Researcher: The target is an acetyltransferase family protein from Actinomycetes.

Target sequence: MGAAPPHHHRVQPADPQQIATTREIYTSAYESSSERQIKFTIYAVDGTEPVPVGTAMLLLDLGLDVAEYTVSIGVPEARGRGVGSEATLLVLDYAFHVTGLECVYLTVLEPNVGAITAYERAGFRRQGVRRNSNKWLGSRVDEIHMDAVPAEFPGPSRVKEQFEADS

Starting minibinder sequence: MSKKKRIILPPYDFFFKGPNVFIVFAYYYDEDEELPPLPPGAKVFYIDEDDEDDEEETEKEIEEYAKKLIREFIKKLQ

Computed backbone of the complex, before any changes:
Amino acid sequence: MGAAPPHHHRVQPADPQQIATTREIYTSAYESSSERQIKFTIYAVDGTEPVPVGTAMLLLDLGLDVAEYTVSIGVPEARGRGVGSEATLLVLDYAFHVTGLECVYLTVLEPNVGAITAYERAGFRRQGVRRNSNKWLGSRVDEIHMDAVPAEFPGPSRVKEQFEADS
Amino acid sequence: MSKKKRIILPPYDFFFKGPNVFIVFAYYYDEDEELPPLPPGAKVFYIDEDDEDDEEETEKEIEEYAKKLIREFIKKLQ
């Protein structure tokens, strides 16, 4: 017998039924041709006050179980503090351990060194360059292609532990 | 034509919590999509993307709701 009741109010993830419902919401409907997107809002916590500092998104291809990832940290004082990498790592944790995606990929412009560094810290690897494929301030720039795969995220999953501990 | 969507926020115990951040996620469904059963405490918002005033006001409501949930979560840690 556990020392505490299973439904005690505490900081815990949802039970397995709620995880299944969340995945169902994530994957249901429009299977035939729909793209599905999950939008994340990133909050930094200063004491007891949440402050929105950015957004992220997974654009899903459910036929292939892959997603394109984007993230934007819009608050200057939050940049360079690892917030983007922390958020990205949590999203990848969710994608690989809860939703079961097989690949998460992104494109980033070569001059955006800060974003590239943040993605590498979160576990993305550079896979290729499409040369002269974009414009930045009137100049041609390369697009850097990066991806992450579940084999490199073996666990334990913080996100999954949150959901399972509440059962 | 008009683009109407439903935005669903799961309950606060579905938040992704890291050492320094909370991540709130939302699912977007078209108005004519069939929804799966929602978990208890999930909140549904309706947004008309063709009405810029409605869209802005609804996004403010979603943000205030998310902040409320995060504050309640933090309060329970104390």
């Amino acid at each position: 017998m556990g020392a505490a009741p299973p439904h005690h109010h505490r900081v815990q993830p949802a039970d397995p039924q709620q995880i299944a419902t969340t995945r169902e919401i994530y994957t249901s409907a429009y299977e035939s041709s729909s793209e599905r997107q999950i939008k994340f809002t990133i909050y930094a916590v200063d004491g007891t006050e949440p402050v929105p500092v950015g957004t992220a998104m997974l654009l899903l291809d459910l036929g292939l179980d892959v997603a394109e990832y984007t993230v934007s940290i819009g608050v200057p004082e939050a940049r360079g503090r690892g917030v983007g990498s922390e958020a990205t790592l949590l999203v990848l944790d969710y994608a690989f351990h809860v939703t079961g995606l097989e690949c998460v990929y992104l494109t980033v412009l070569e001059p955006n060194v800060g974003a590239i560094t943040a993605y590498e810290r979160a576990g993305f690897r550079r896979q290729g360059v499409r040369r002269n494929s974009n414009k930045w301030l009137g100049s041609r720039v390369d697009e850097i292609h990066m991806d992450a795969v579940p084999a490199e995220f073996p666990g334990p999953s913080r996100v999954k532990e949150q959901f399972e501990a509440d059962s | 034509m008009s683009k109407k969507k439903r935005i669903i926020l799961p309950p606060y115990d579905f938040f992704f919590k890291g050492p320094n951040v909370f991540i709130v996620f939302a699912y977007y469904y078209d108005e004519d999509e069939e929804l799966p059963p929602l978990p208890p405490g999930a909140k549904v918002f309706y947004i008309d993307e063709d009405d810029e005033d409605d869209e802005e006001e609804t996004e403010k409501e979603i943000e205030e709701y998310a902040k409320k949930l995060i504050r309640e979560f933090i309060k329970k840690l104390q």

Modeller: All structures and outcomes here are computed predictions, untested by experiment.

Researcher: The first trial is A26L. Binder A26, in the second strand, shares a backbone hydrogen bond with target K39. Is this variant expected to keep, gain or lose binding?

Modeller: It is predicted to gain binding, and becomes the baseline. Leucine keeps the backbone bond and adds no contacts, so these don't explain the gain. It may help that leucine suits a strand better than alanine does.

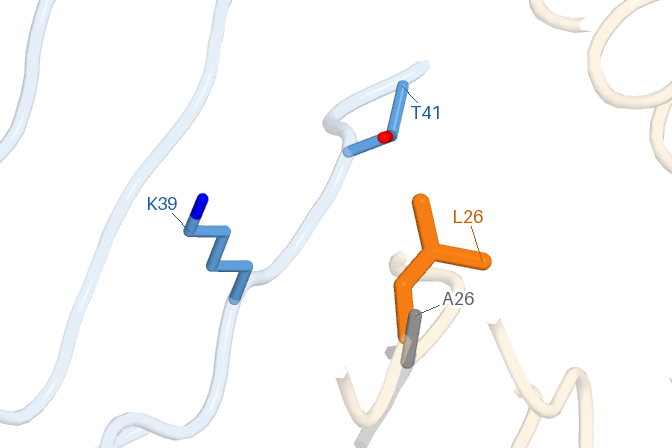
A26L near target K39 and T41, with the old side chain gray, the new one orange and target residues blue. Throughout, dashed lines are the polar contacts of just the one model drawn; the text follows the consensus of the predictions, so the two can differ.

Researcher: On the same strand, binder V21 rests against target I42, V83 and E86, and its backbone bonds to E86. Could V21N cost the binder some grip?

Modeller: Yes, the predicted grip loosens, so valine stays. Asparagine hydrogen-bonds to target E86, but the packing disappears and the binder shifts. A polar amide probably suits this largely nonpolar patch poorly.

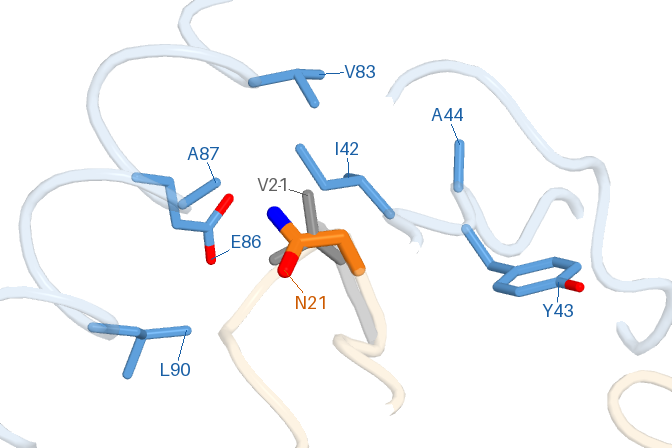
V21N among target I42, V83, E86, A87 and L90.

Researcher: Binder F22 pairs its strand backbone with target Y43 and touches V45. What would you expect from F22V?

Modeller: Expect much stronger binding; it joins the baseline. Valine keeps both contacts while the binder repositions. Binder I23 reaches target I42 and binder K76 forms a salt bridge with target D166, though losses include the hydrogen bond from binder Y27 to target Y94. The smaller, beta-branched side chain may favor the strand and let it settle better.

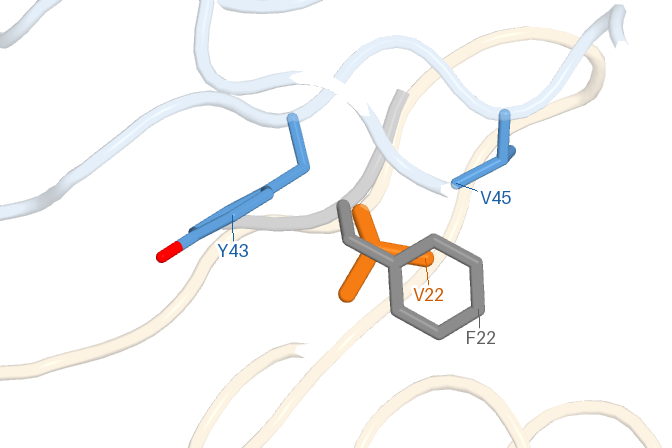
F22V beside target Y43 and V45.

Researcher: Binder P19, in a loop, lies against target E86. Should P19K keep, gain or lose binding?

Modeller: It is predicted to lose binding, so proline stays. Lysine's backbone bonds to target E86, but binder N20 loses a hydrogen bond to that residue, and binder F16 leaves target F40 and L90. Proline's rigidity may hold this loop in a useful shape.

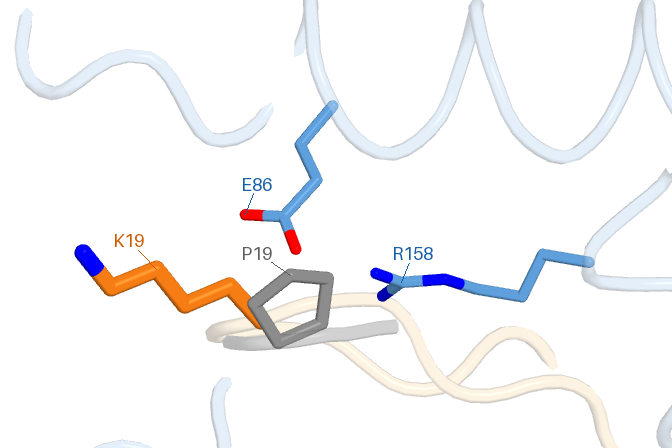
P19K near target E86 and R158.

Researcher: Back on the strand, binder F25 nestles against target I38, F40 and Y94. Could F25D weaken the grip?

Modeller: Yes, the modelled grip loosens greatly, and the mutation is dropped. Aspartate still touches target F40 and forms a salt bridge with R23, but loses I38 and Y94 as the binder moves. Placing a charge among these hydrophobic side chains probably costs more than the bridge returns.

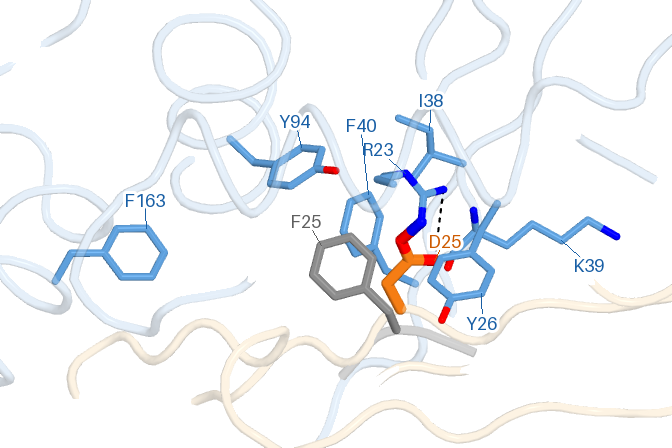
F25D with target R23, I38, F40 and Y94.

Researcher: Binder E33 sits in a loop, with no lasting target contact in the baseline. What would you expect if E33P were applied?

Modeller: Expect far weaker binding; glutamate stays. Proline makes no lasting contact either, but the binder shifts and its F16 loses target F40 and L90. Local contacts don't explain this; proline may restrict the loop to an unsuitable shape.

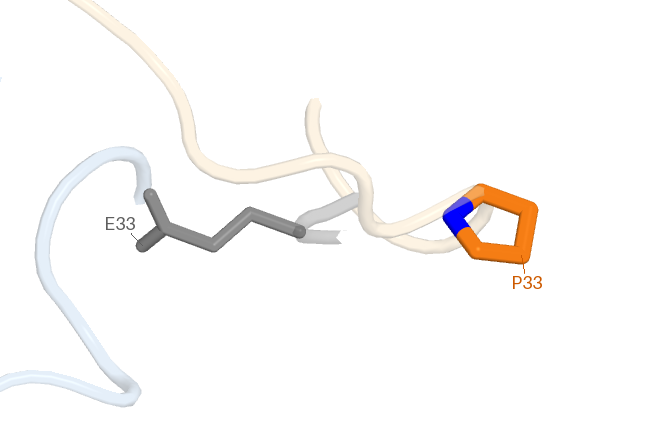
E33P, with the old binder laid onto the new pose and no target residue close enough to draw.

Researcher: E33D shortens that same unengaged glutamate. Is binding expected to hold, rise or fall?

Modeller: It is expected to hold, leaving the baseline unchanged. Aspartate touches target S33 and hydrogen-bonds to the backbone of S34, without clear benefit. Taken with the proline result, this suggests that backbone freedom matters more here than added polar contacts.

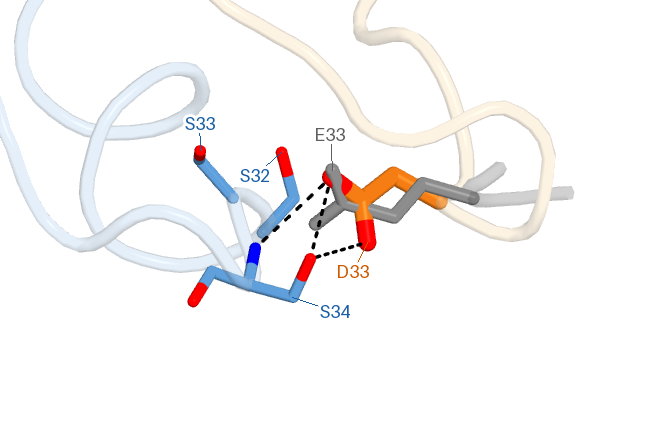
E33D near target S32, S33 and S34, with the old binder laid onto the new pose.

Researcher: F25P replaces the binder ring that touches target I38, F40 and Y94. Could it cost some grip?

Modeller: No, the predicted grip tightens, and F25P enters the baseline. Proline touches only target F40. Among other rearrangements, binder I23 trades target I42 for V91, and the backbone of binder F15 bonds to target Q162. Unlike aspartate, proline keeps the site nonpolar, and it may steady the backbone in a shape that fits, although it usually disrupts strands.

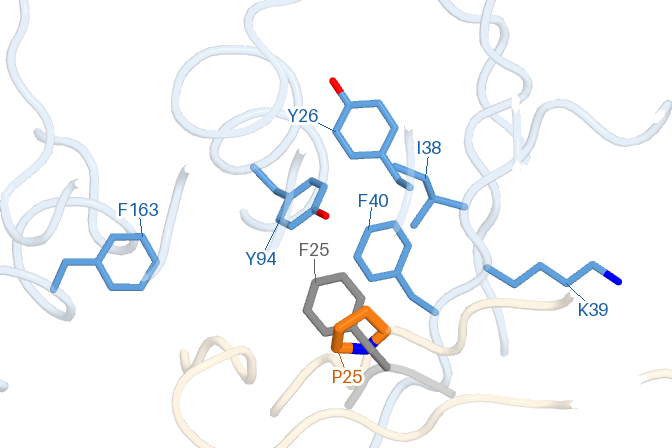
F25P with target I38, F40 and Y94.

Researcher: Binder F14, in a loop, leans on target T22. What would you expect from F14V?

Modeller: Expect roughly unchanged binding, so phenylalanine stays. Valine also reaches target T22, which suggests that a smaller nonpolar group is enough for this contact.

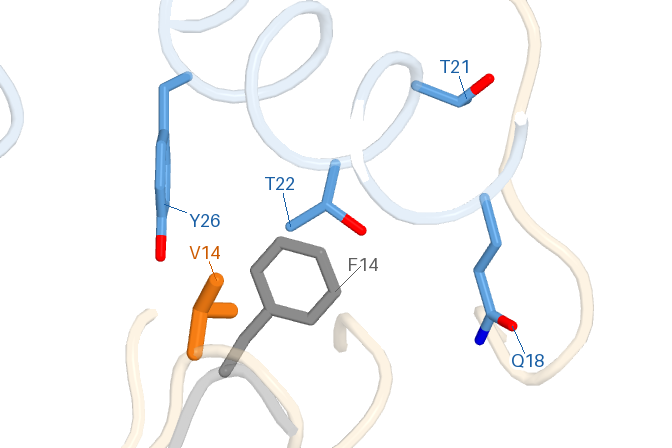
F14V near target Q18, T21, T22 and Y26.

Researcher: Binder D30, in the second strand, has no persistent partner on the target. Should D30T keep, gain or lose binding?

Modeller: It is predicted to keep it, and the baseline stands. Threonine only grazes target S34. This position probably lies too far toward the edge for its charge to matter much.

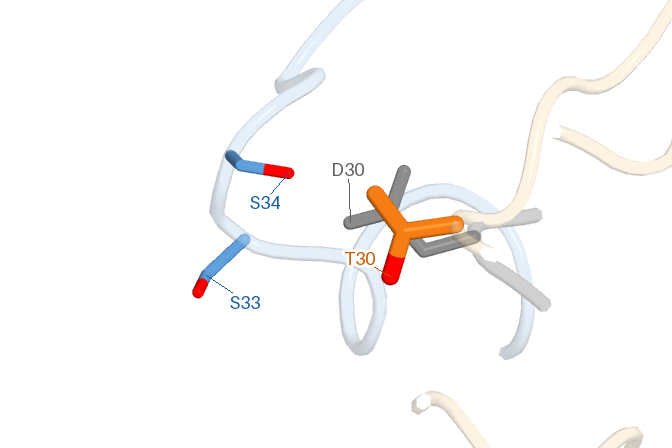
D30T beside target S33 and S34.

Researcher: Binder I23 reaches from the strand to target F40, A87, L90 and V91. Could I23L loosen the grip?

Modeller: No, the computed grip stays about as before, and isoleucine remains. Leucine keeps target F40, A87 and L90 while exchanging V91 for I42. This hydrophobic pocket seems to accept either shape of a similarly sized side chain.

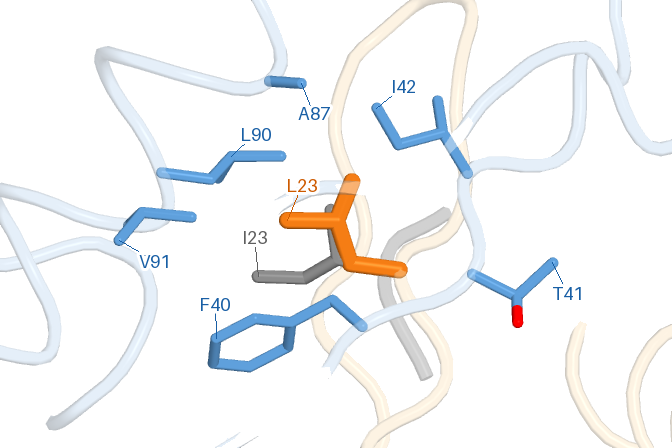
I23L among target F40, I42, A87, L90 and V91.

Researcher: Next along the strand, binder V24 pairs with the backbone of target T41 and lies against Y43. What would you expect with V24D?

Modeller: Expect much weaker binding, so valine stays. The backbone bond survives, but contact with target Y43 goes, as does the salt bridge from binder K76 to target D166. Aspartate is a poor strand former and probably a poor partner for that aromatic ring.

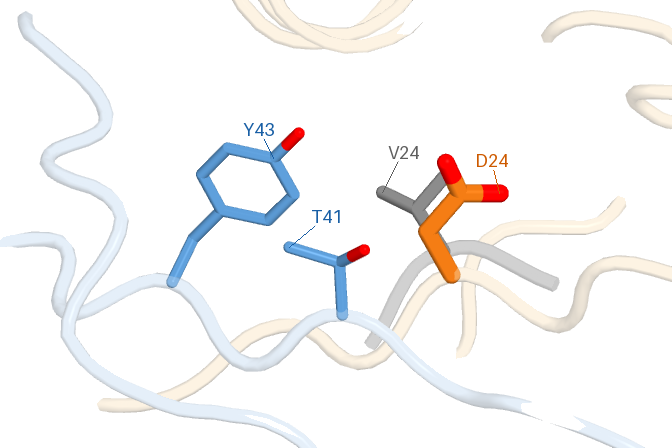
V24D beside target T41 and Y43.

Researcher: Binder Y27, also in the strand, touches target I25, Y26 and I38 and hydrogen-bonds to Y94. Is Y27F expected to keep, gain or lose binding?

Modeller: It is expected to keep it, and tyrosine remains. Without the hydroxyl, the bond to target Y94 goes, along with the I25 contact, but the ring still meets Y26 and I38. The ring appears to matter more than the hydrogen bond.

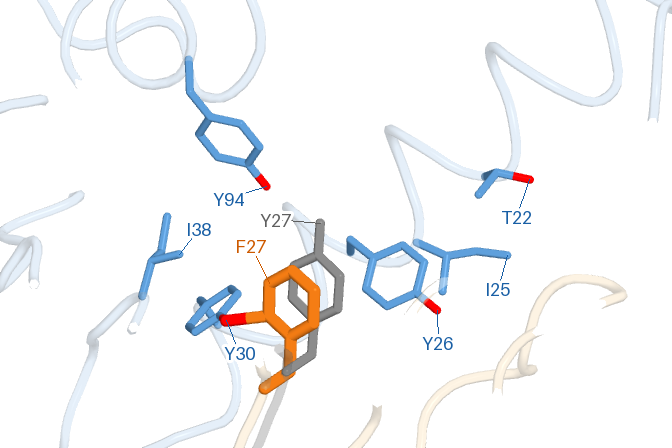
Y27F among target I25, Y26, I38 and Y94.

Researcher: Binder F16, in a loop, contacts target Y94, V159, Q162 and F163. Could F16R cost some grip?

Modeller: No, the modelled grip is much the same, so the baseline holds. Arginine lies against target L90 and Y94 and forms a salt bridge with D93. Its long hydrocarbon stem and paired charge may compensate for the lost aromatic packing.

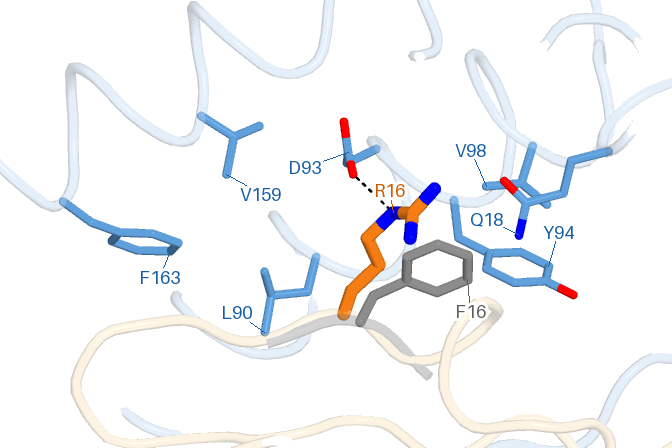
F16R with target L90, D93, Y94, V159 and F163.

Researcher: Binder P37 is a loop residue with no regular target contact. What would you expect from P37R?

Modeller: Expect little change in binding; proline stays. Arginine forms a salt bridge with target E24, but competition from water may leave such a pair with little net benefit.

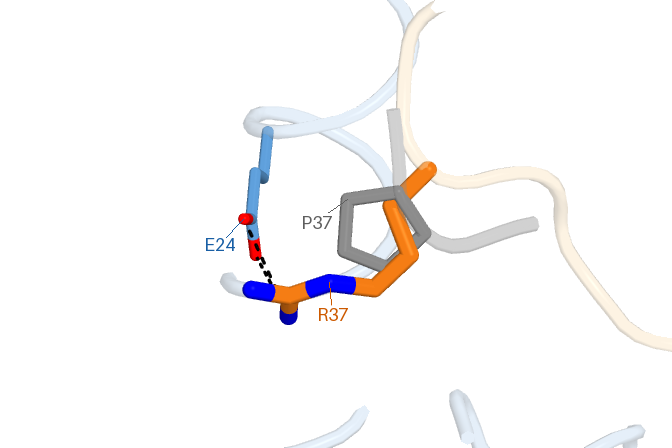
P37R beside target E24.

Researcher: Which design ranks best overall?

Modeller: The variant with F22V+F25P+A26L, which is predicted to bind far better than the start and has a confidently modelled interface.

Its sequence is: MSKKKRIILPPYDFFFKGPNVVIVPLYYYDEDEELPPLPPGAKVFYIDEDDEDDEEETEKEIEEYAKKLIREFIKKLQ

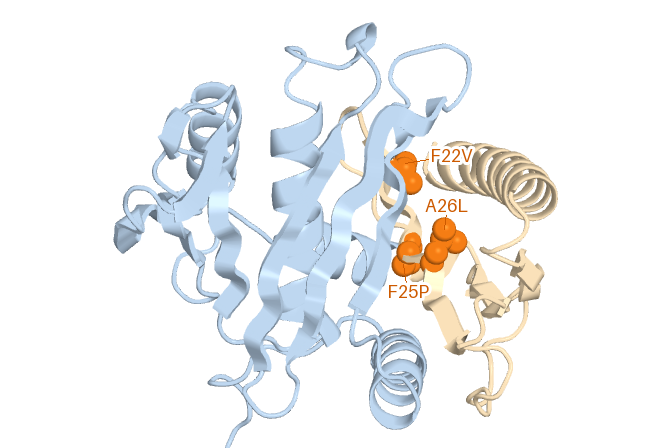
The final complex, with the target pale blue, the binder pale orange and the F22V+F25P+A26L side chains as orange spheres.

Researcher: What does this target want from a binder?

Modeller: The predictions favor a strand whose positions 22, 24 and 26 pair with the backbone of target Y43, T41 and K39. Along it they favor nonpolar side chains: valine at 21 against target I42 and V83, valine over phenylalanine at 22, isoleucine or leucine at 23 in the pocket around target F40 and L90, and valine at 24 against target Y43. Proline fares best of the residues tried at binder position 25, leucine beats alanine at 26, and either tyrosine or phenylalanine serves at 27.

In the binder's loops, they favor proline at 19 and glutamate or aspartate at 33, while 14, 16 and 37 tolerate the substitutions tried. They disfavor asparagine at 21, aspartate at 24 or 25, lysine at 19 and proline at 33. A new hydrogen bond or salt bridge does not by itself promise better predicted binding, particularly when it displaces nonpolar packing along the strand.